Antibody Fv variants against an archaeal molybdopterin synthase catalytic subunit

The target was the catalytic subunit of an archaeal molybdopterin synthase: MIRVSNEDFNIDVETKALLKNHPEIGGLVNFVGVVRNVGYNKGVEKEAEFIEFECYEQMASKKLEELKNRAIEKFNIIDATLIHRIGTLKVGDNIVLIVVGAKHRKEAFLACEYLIDSLKEEVPIWKKEFSKDGSYWVEQH

The starting Fv, numbered sequentially along each chain, was: VH: QVQLVQSGAEVKKPGASVKVSCKAFGYNFTKYDLHWVRQAPGQGLEWVGWIYPHPGITNYAQKFQGRVTMTRDTSISTAYMELSRLRSDDTAVYYCARAEYIVIYLGIWGQGTMVTVSS VL: DIQMTQSPSSVSASVGDRVTIACRASESISDQLNWYQQRPGKAPQLLIYAASNLHSGVPSRFSGSGSGTDFTLTINSLQPEDFATYYCQQRKRLSITFGGGTKLEIK

Predicted starting complex, target first:
């Protein structure tokens, strides 16, 4: 399942949904990206206040679906869920959830790492990091 | 600079094996698929397979399944392709090429290794 | 495997001509098609990715179009350096495949 949304996600709900559809899963890996209390503005570390994520939702969803399908083929995993939040997020808020289901743990870990690295490289989601001193910058996530 | 440097030309007899090396420079060797593509004299491009260096996952073209083995040594950033039970129609230039991260295309190519199989 | 069929296998043309090369996939590959140029004695080089996007440094006289099963590469106003062999390649599967190639020769 792929979702790009303003709304938070529930790890237990998404995990159960993946398992319900695939009784052959024997290994499951979750990755959760969370807003940190520090960020970098033009190479200088600054205390973060909030982050704003923006994207073209249809394009981002299409790229996430392609990425999921590629990971399934590459690692022979059973299925994956990819959720990325958009809008304004505060320190401690969830950003992204990846749930990978596989027969065994090795491919689940490998696919999960691949998915988060590739998501950052391929999916057109931009972030604006706002520092507590009022400065901000924009970068592709 | 990012580049791929391959081992030198090989001459082999039918039934032998050949092992071609491809050394990577200028990038993180473990994060990109490395493809092998061959081209017989005067012919088109033929995909042989790929390796994802960490952890060494491979995918081979059906035609080469059972005759090709792709390996790597991550400590020296080098990939290898071994082709066994050589036939005269295996005579070709063998290229290694790096697949790009964002869109799967072969953006960086080695110089090619000529493998000649003759009696 | 996904079969890629290119046509024509060769074409003769003059500098300044417009040339169109076709590529057909045996099943829908969406926009997941790349084009390569190979000059004699050299390794192939990427021209176009994802059906229609020019690779960095590729002249604007090259264009790609198509989706699904039918794709074209168009070269407007041929230049001397464009006489080469052109290959399409599907990337829908990680087990990639190439078309048979189209050799573009000077008339």
């Amino acid at each position: 399942m792929i979702r790009v949304s303003n709304e938070d996600f529930n790890i237990d709900v998404e995990t159960k949904a993946l398992l319900k559809n695939h009784p052959e899963i024997g290994g499951l890996v979750n990755f959760v990206g969370v807003v940190r209390n520090v960020g970098y503005n033009k190479g200088v570390e600054k205390e973060a206040e909030f982050i704003e994520f923006e994207c073209y939702e249809q394009m981002a969803s299409k790229k996430l679906e392609e990425l999921k399908n590629r990971a399934i083929e590459k690692f022979n995993i059973i299925d994956a869920t990819l959720i990325h939040r958009i809008g304004t997020l505060k320190v401690g808020d969830n950003i992204v959830l990846i749930v990978v289901g596989a027969k065994h743990r090795k491919e689940a870990f490998l696919a999960c790492e691949y998915l988060i690295d590739s998501l950052k490289e391929e999916v057109p989601i931009w972030k604006k990091e706002f520092s507590k001193d009022g400065s901000y910058w924009v970068e592709q996530h | 600079q990012v580049q791929l440097v391959q081992s030198g030309a090989e001459v082999k007899k039918p039934g032998a094996s050949v092992k071609v090396s491809c050394k990577a420079f200028g990038y993180n060797f473990t994060k990109y698929d490395l493809h092998w593509v061959r081209q017989a004299p005067g012919q088109g491009l033929e995909w042989v397979g790929w390796i994802y260096p960490h952890p060494g996952i491979t995918n081979y073209a059906q035609k080469f399944q059972g005759r090709v083995t792709m390996t790597r040594d991550t400590s020296i950033s080098t990939a290898y392709m071994e082709l066994s039970r050589l036939r005269s129609d295996d005579t070709a230039v063998y290229y290694c090429a790096r697949a790009e991260y964002i869109v799967i295309y072969l953006g960086i190519w080695g110089q090619g290794t000529m493998v000649t199989v003759s009696s | 495997d996904i079969q890629m069929t290119q046509s024509p296998s060769s074409v003769s043309a003059s500098v300044g001509d417009r040339v169109t090369i076709a590529c057909r996939a045996s099943e829908s590959i969406s926009d997941q098609l790349n084009w390569y140029q190979q000059r004699p004695g050299k390794a192939p080089q990427l021209l176009i990715y994802a059906a229609s996007n020019l690779h960095s440094g590729v002249p604007s006289r090259f264009s790609g179009s198509g989706s699904g099963t039918d794709f074209t590469l168009t070269i407007n106003s041929l230049q001397p350096e464009d006489f080469a062999t052109y290959y399409c390649q599907q990337r829908k599967r990680l087990s990639i495949t190439f078309g048979g190639g189209t050799k573009l020769e000077i008339k």

All structures and binding outcomes were predicted by computer, and none was measured.

Round 1 introduced VL R91→G in CDR-L3, where the arginine had no consistent contact with the target. Predicted affinity was higher, and the variant became the template. The glycine backbone formed a hydrogen bond to target R70, while VH Y101 came to rest against target Y114 and VH I102 against target E66. Less favorably, VL L94 lost contact with target R70, and VH E100 moved near the similarly charged target E122. Removing a bulky, positive side chain probably let the loop approach the target's arginine.

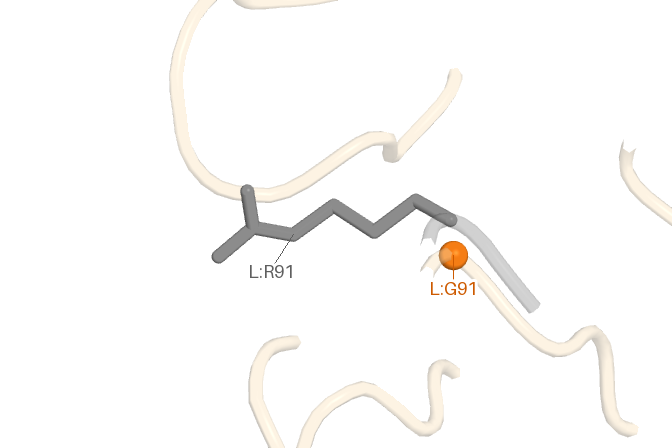
VL R91→G, with the old side chain in gray and the new residue in orange; target residues, blue in close-ups, are too distant to appear here. Each close-up shows one of several predicted models, with close polar atoms joined by dashes; only those that persist from model to model count as bonds in the text.

In round 2, VL R93→Y replaced a CDR-L3 arginine that only grazed target R70 and E73. Predicted affinity was essentially unchanged, and the template was kept. The tyrosine lay against target E73, but VH Y101 lost contact with target S118 and VL Q32 lost a hydrogen bond to target R70. The gain and the losses may have cancelled.

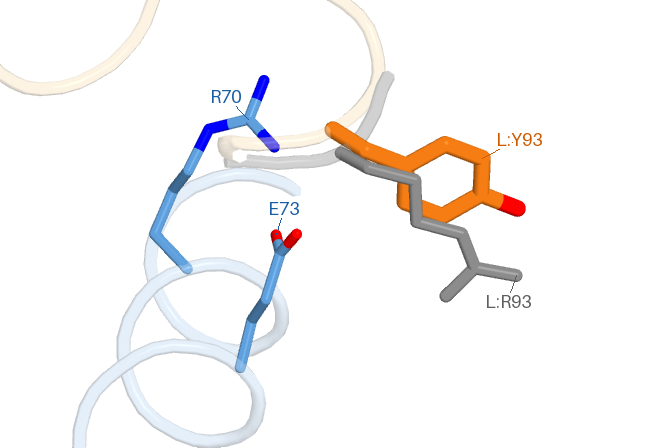
VL R93→Y with target R70 and E73.

Round 3 tested VH P55→A in CDR-H2, where the proline rested on target L110. This mutation gave higher predicted affinity and was carried forward. Alanine kept the contact with target L110, while target R70 regained its contact with VL L94 and lost its hydrogen bond to VL Q32. These contacts did not clearly explain the gain, although release from proline's backbone constraint may have helped the loop settle.

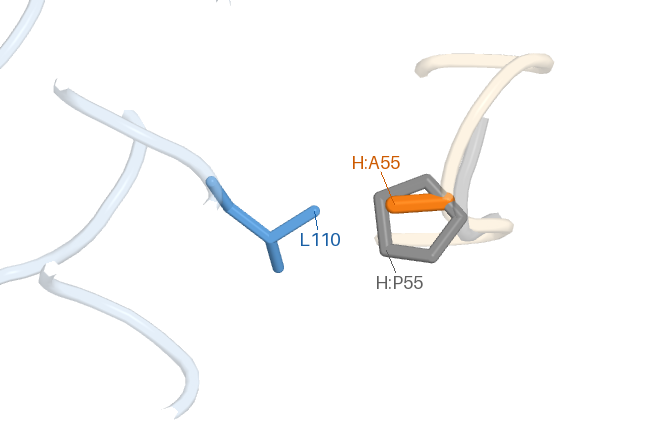
VH P55→A with target L110.

The mutation in round 4 was VH I104→L, at a CDR-H3 position lying against target R70. Predicted affinity stayed about level, so the template retained isoleucine. Leucine made the same contact. The backbones of VH Y101 and I102 gained hydrogen bonds to target E122, and VL Q32 gained one to target E66, while VL L94 parted from target R70. Either aliphatic isomer appeared to suit the hydrocarbon portion of the arginine side chain.

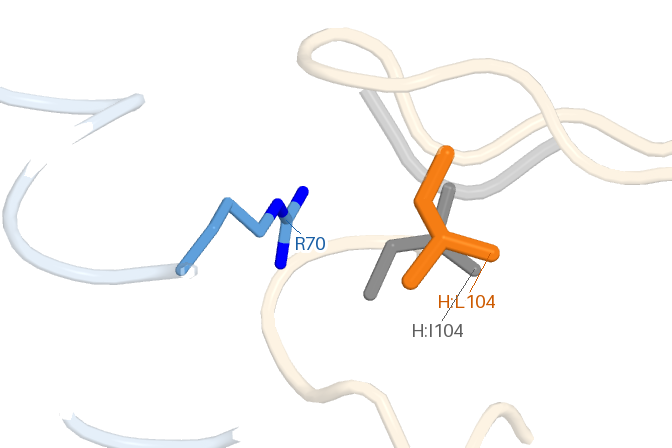
VH I104→L with target R70.

Round 5 combined VH I104→L with VL Q32→F in CDR-L1. The isoleucine contacted target R70, whereas the glutamine only brushed target E66. Predicted affinity was higher with the pair, and both mutations entered the template. Leucine stayed against target R70 and phenylalanine packed against target E66, although VL D31 lost a salt bridge to target K62 and VL L94 lost contact with target R70. Because the leucine alone had made little difference, the gain probably came from the phenylalanine, by itself or together with the leucine. Its ring may have offered a broad surface to the methylene groups of the glutamate.

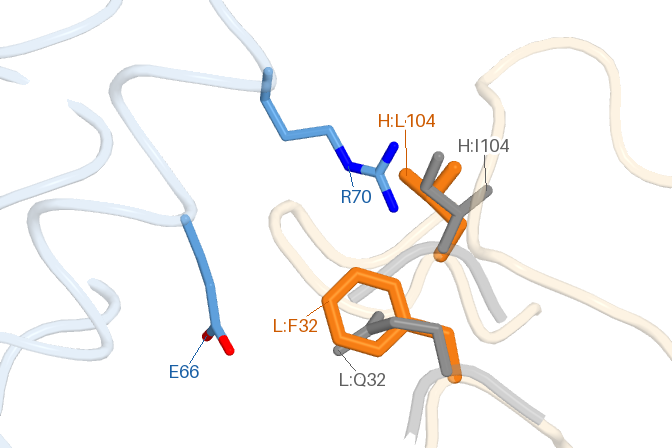
VL Q32→F and VH I104→L with target E66 and R70.

Round 6 paired VH D33→N in CDR-H1 with VH Y101→R in CDR-H3. The aspartate formed a salt bridge with target K74, and the tyrosine lay across target Y114, S118, E121 and E122. The variant had lower predicted affinity and was dropped. Asparagine held target K74 by a hydrogen bond instead. Arginine still touched target Y114, hydrogen-bonded to S118 and formed salt bridges with E121 and E122, but VH Y52 lost contact with target Y114 and VH I102 with target K63. The new ion pairs apparently did not repay the lost salt bridge and packing, though the effects of the two mutations could not be separated.

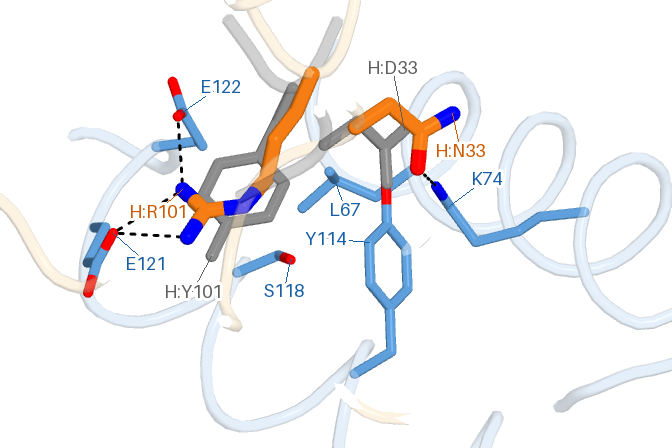
VH Y101→R and VH D33→N with target L67, K74, Y114, S118, E121 and E122.

In round 7, VH A55→V and VH I57→F enlarged two CDR-H2 residues that touched target L110 and F75, respectively. Predicted affinity was lower, and the template stood. Both new side chains kept those partners, but VH Y52 separated from target Y114. Elsewhere, VH E100 met target E122, and VL D31 formed a salt bridge with target K62 while nearing the negative target E66. Extra bulk at one or both positions may have shifted the loop on this hydrophobic patch.

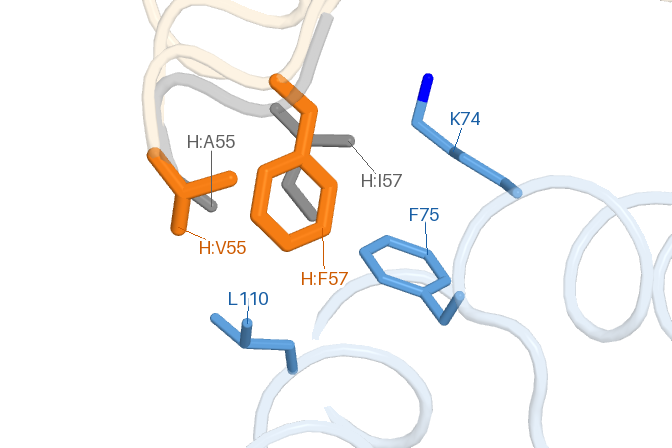
VH I57→F and VH A55→V with target K74, F75 and L110.

Round 8 examined VH L34→I, at a CDR-H1 residue with no persistent target contact. There was no appreciable change in predicted affinity, and the mutation was not retained. Isoleucine likewise stayed out of the interface, which probably explains why this conservative exchange was tolerated.

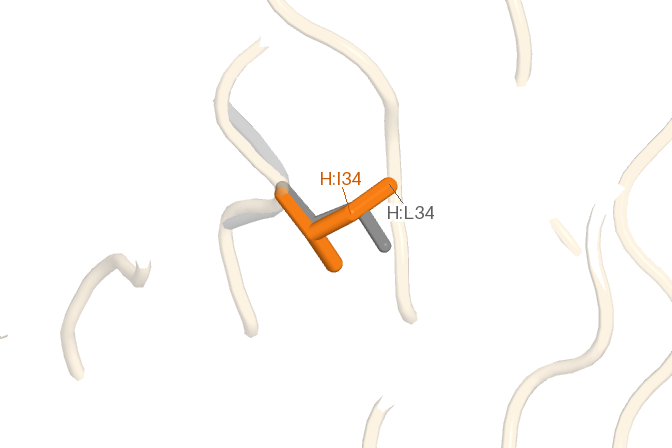
VH L34→I, with no target residue near enough to be shown.

Round 9 brought together VH Y32→I in CDR-H1 and VH L104→D in CDR-H3. The tyrosine hydrogen-bonded to target E121, and the leucine leaned on target R70. Predicted affinity was much lower, and neither mutation was kept. Isoleucine made no lasting contact. Aspartate formed a salt bridge with target R70, which also regained contact with VL L94, but VH Y101 lost target Y114 and VH I102 lost target K63 and E66. The missing hydrogen bond, the looser CDR-H3 packing or both probably outweighed the new charge pair.

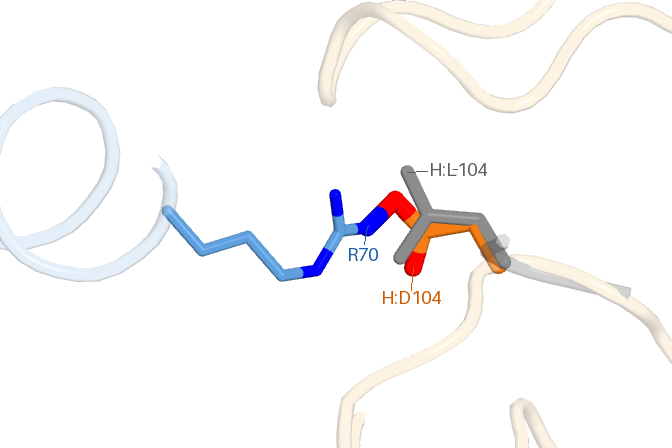
VH L104→D with target R70.

In round 10, VH Y52→D replaced a CDR-H2 ring nestled against target K74, F75 and Y114. The result was a much lower predicted affinity, leaving the template as it was. No reliable bound arrangement emerged, so new contacts could not be assigned. A short, charged side chain was presumably a poor match for this largely aromatic surface, even with a lysine nearby.

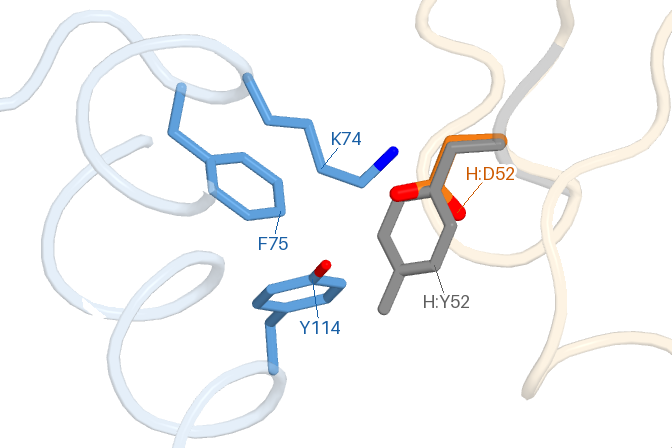
VH Y52→D, superimposed on the template's pose, with target K74, F75 and Y114.

Round 11 tested VH Y52→L, replacing the same tyrosine beside target K74, F75 and Y114. Predicted affinity was again much lower than the template's, and tyrosine was retained. Leucine reached only target F75, while VH E100 gained contact with target E122. Together with the aspartate result, this suggested that hydrophobicity alone was insufficient and that the site favored the reach and flat face of an aromatic ring.

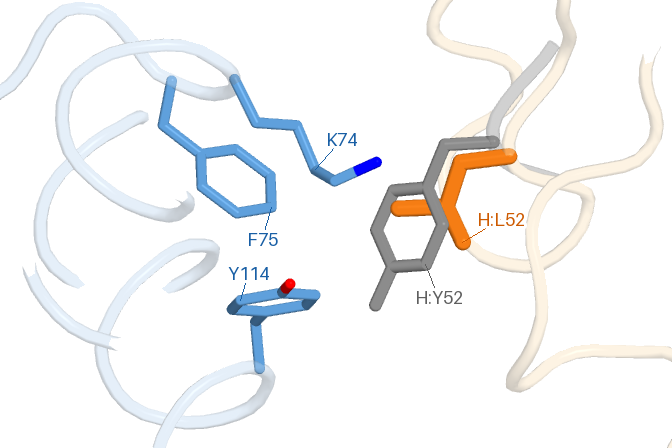
VH Y52→L with target K74, F75 and Y114.

Round 12 reversed a charge in CDR-H3 with VH E100→R, where the glutamate sat near the similarly negative target E122. Predicted affinity remained about the same, and the template was unaltered. Arginine formed salt bridges with target E121 and E122, so the contacts alone did not account for the outcome. The cost of desolvating and ordering these flexible side chains may have offset their attraction.

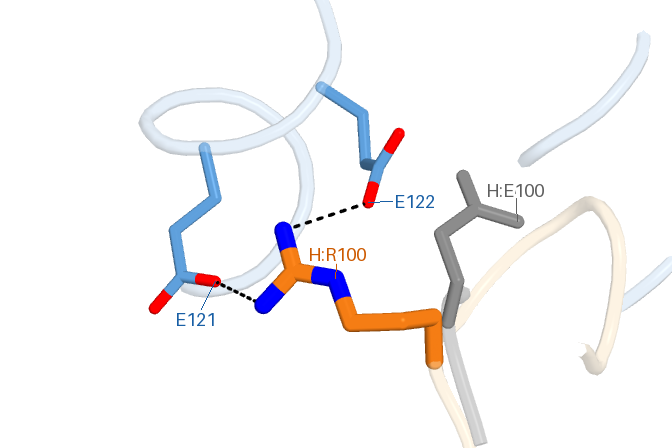
VH E100→R with target E121 and E122.

Round 13 combined VH D33→L with VL K92→V in CDR-L3. The aspartate was paired with target K74, and the backbone of the VL lysine hydrogen-bonded to target R70. With a much lower predicted affinity, the variant was set aside. It could not be placed on the target with confidence. Loss of the salt bridge was a plausible cause, consistent with round 6, but a β-branched valine might also have distorted CDR-L3.

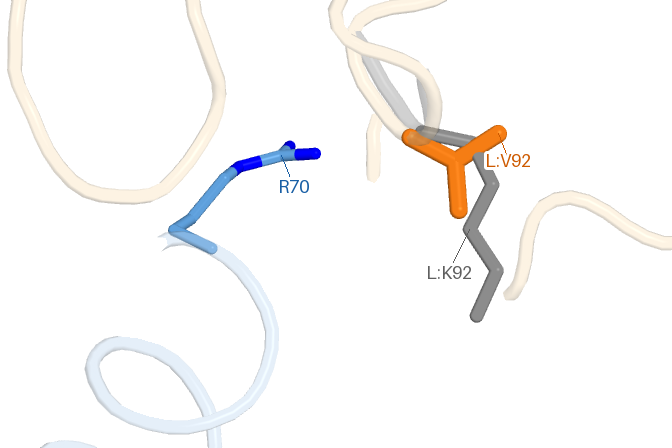
VL K92→V, superimposed on the template's pose, with target R70.

In round 14, VL G91→L and VL K92→T changed adjacent CDR-L3 residues whose backbones both hydrogen-bonded to target R70. Predicted affinity came out much lower, and the template was kept. The modelled binding geometry was too uncertain to yield contacts. Glycine had also outperformed arginine at VL position 91, so a large side chain there may obstruct the backbone's approach, although a contribution from the threonine could not be excluded.

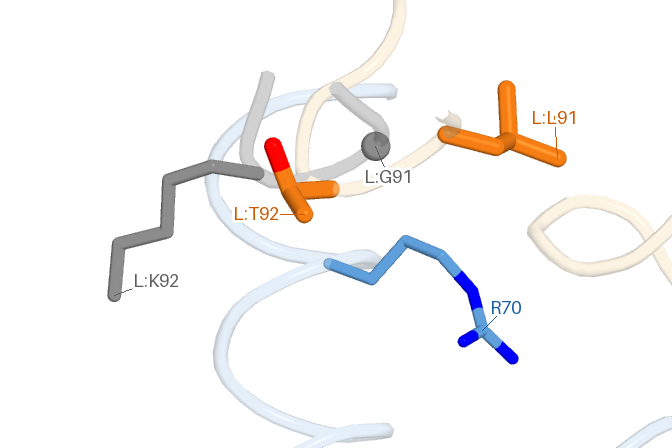
VL K92→T and VL G91→L with target R70.

Round 15 introduced VL L94→N in CDR-L3. The leucine lay against target E73 and K74, and its backbone hydrogen-bonded to E73. Predicted affinity was lower, and the mutation was not adopted. Asparagine preserved both interactions with target E73 but lost contact with K74, while VH E100 gained contact with target E122. The polar amide was probably less able than leucine to cover the lysine's aliphatic stem.

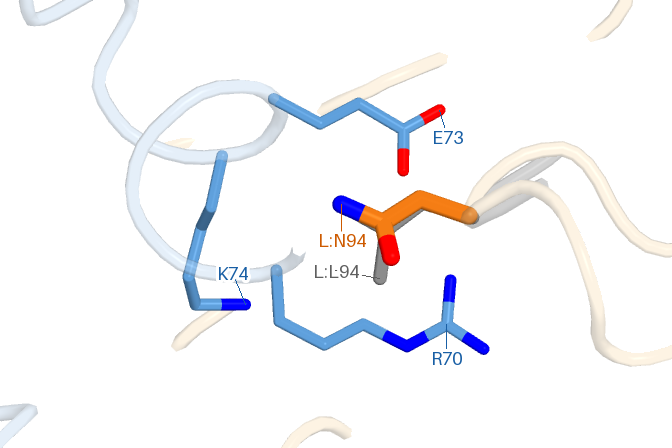
VL L94→N with target R70, E73 and K74.

The best design was the template established in round 5, carrying VH P55→A, VH I104→L, VL Q32→F and VL R91→G. Its predicted affinity was much higher than that of the starting Fv, and its interface was modelled with moderate confidence. Its sequence was: VH: QVQLVQSGAEVKKPGASVKVSCKAFGYNFTKYDLHWVRQAPGQGLEWVGWIYPHAGITNYAQKFQGRVTMTRDTSISTAYMELSRLRSDDTAVYYCARAEYIVLYLGIWGQGTMVTVSS VL: DIQMTQSPSSVSASVGDRVTIACRASESISDFLNWYQQRPGKAPQLLIYAASNLHSGVPSRFSGSGSGTDFTLTINSLQPEDFATYYCQQGKRLSITFGGGTKLEIK

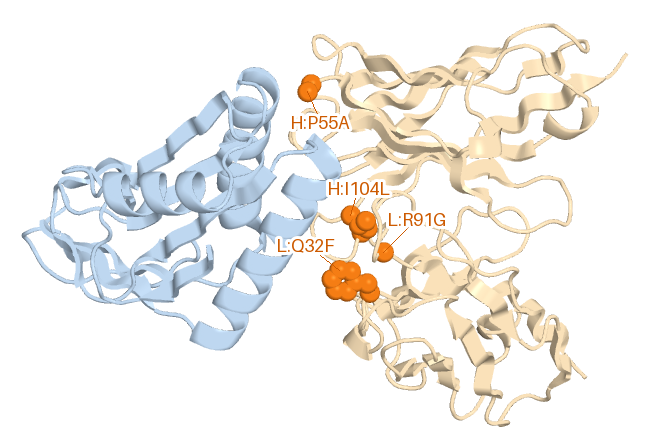
The whole final complex, with the target in pale blue, the Fv in pale orange and the side chains that differ from the start as orange spheres.

Overall, the predictions favored close packing against the target's helices, including the nonpolar parts of their charged side chains. Around target R70, they favored glycine at VL 91, backbone hydrogen bonds from VL 91 and 92, and leucine or isoleucine at VH 104. Phenylalanine at VL 32 suited target E66, as leucine at VL 94 suited target E73 and K74. The patch formed by target F75, L110 and Y114 was best served by tyrosine at VH 52, a small alanine at VH 55 and isoleucine at VH 57. The favored design also kept VH D33 paired with target K74, VH Y32 bonded to target E121 and VH Y101 spread from target Y114 to E122, although these residues, like VH I57, were changed only in combination.

The predictions argued against a smaller, nonaromatic residue at VH 52 and a polar one at VL 94, and, less directly, against bulk at VL 91 or at VH 55 and 57. They gave no support to trading packing for charge pairs, since no variant that added a salt bridge had higher predicted affinity than its template.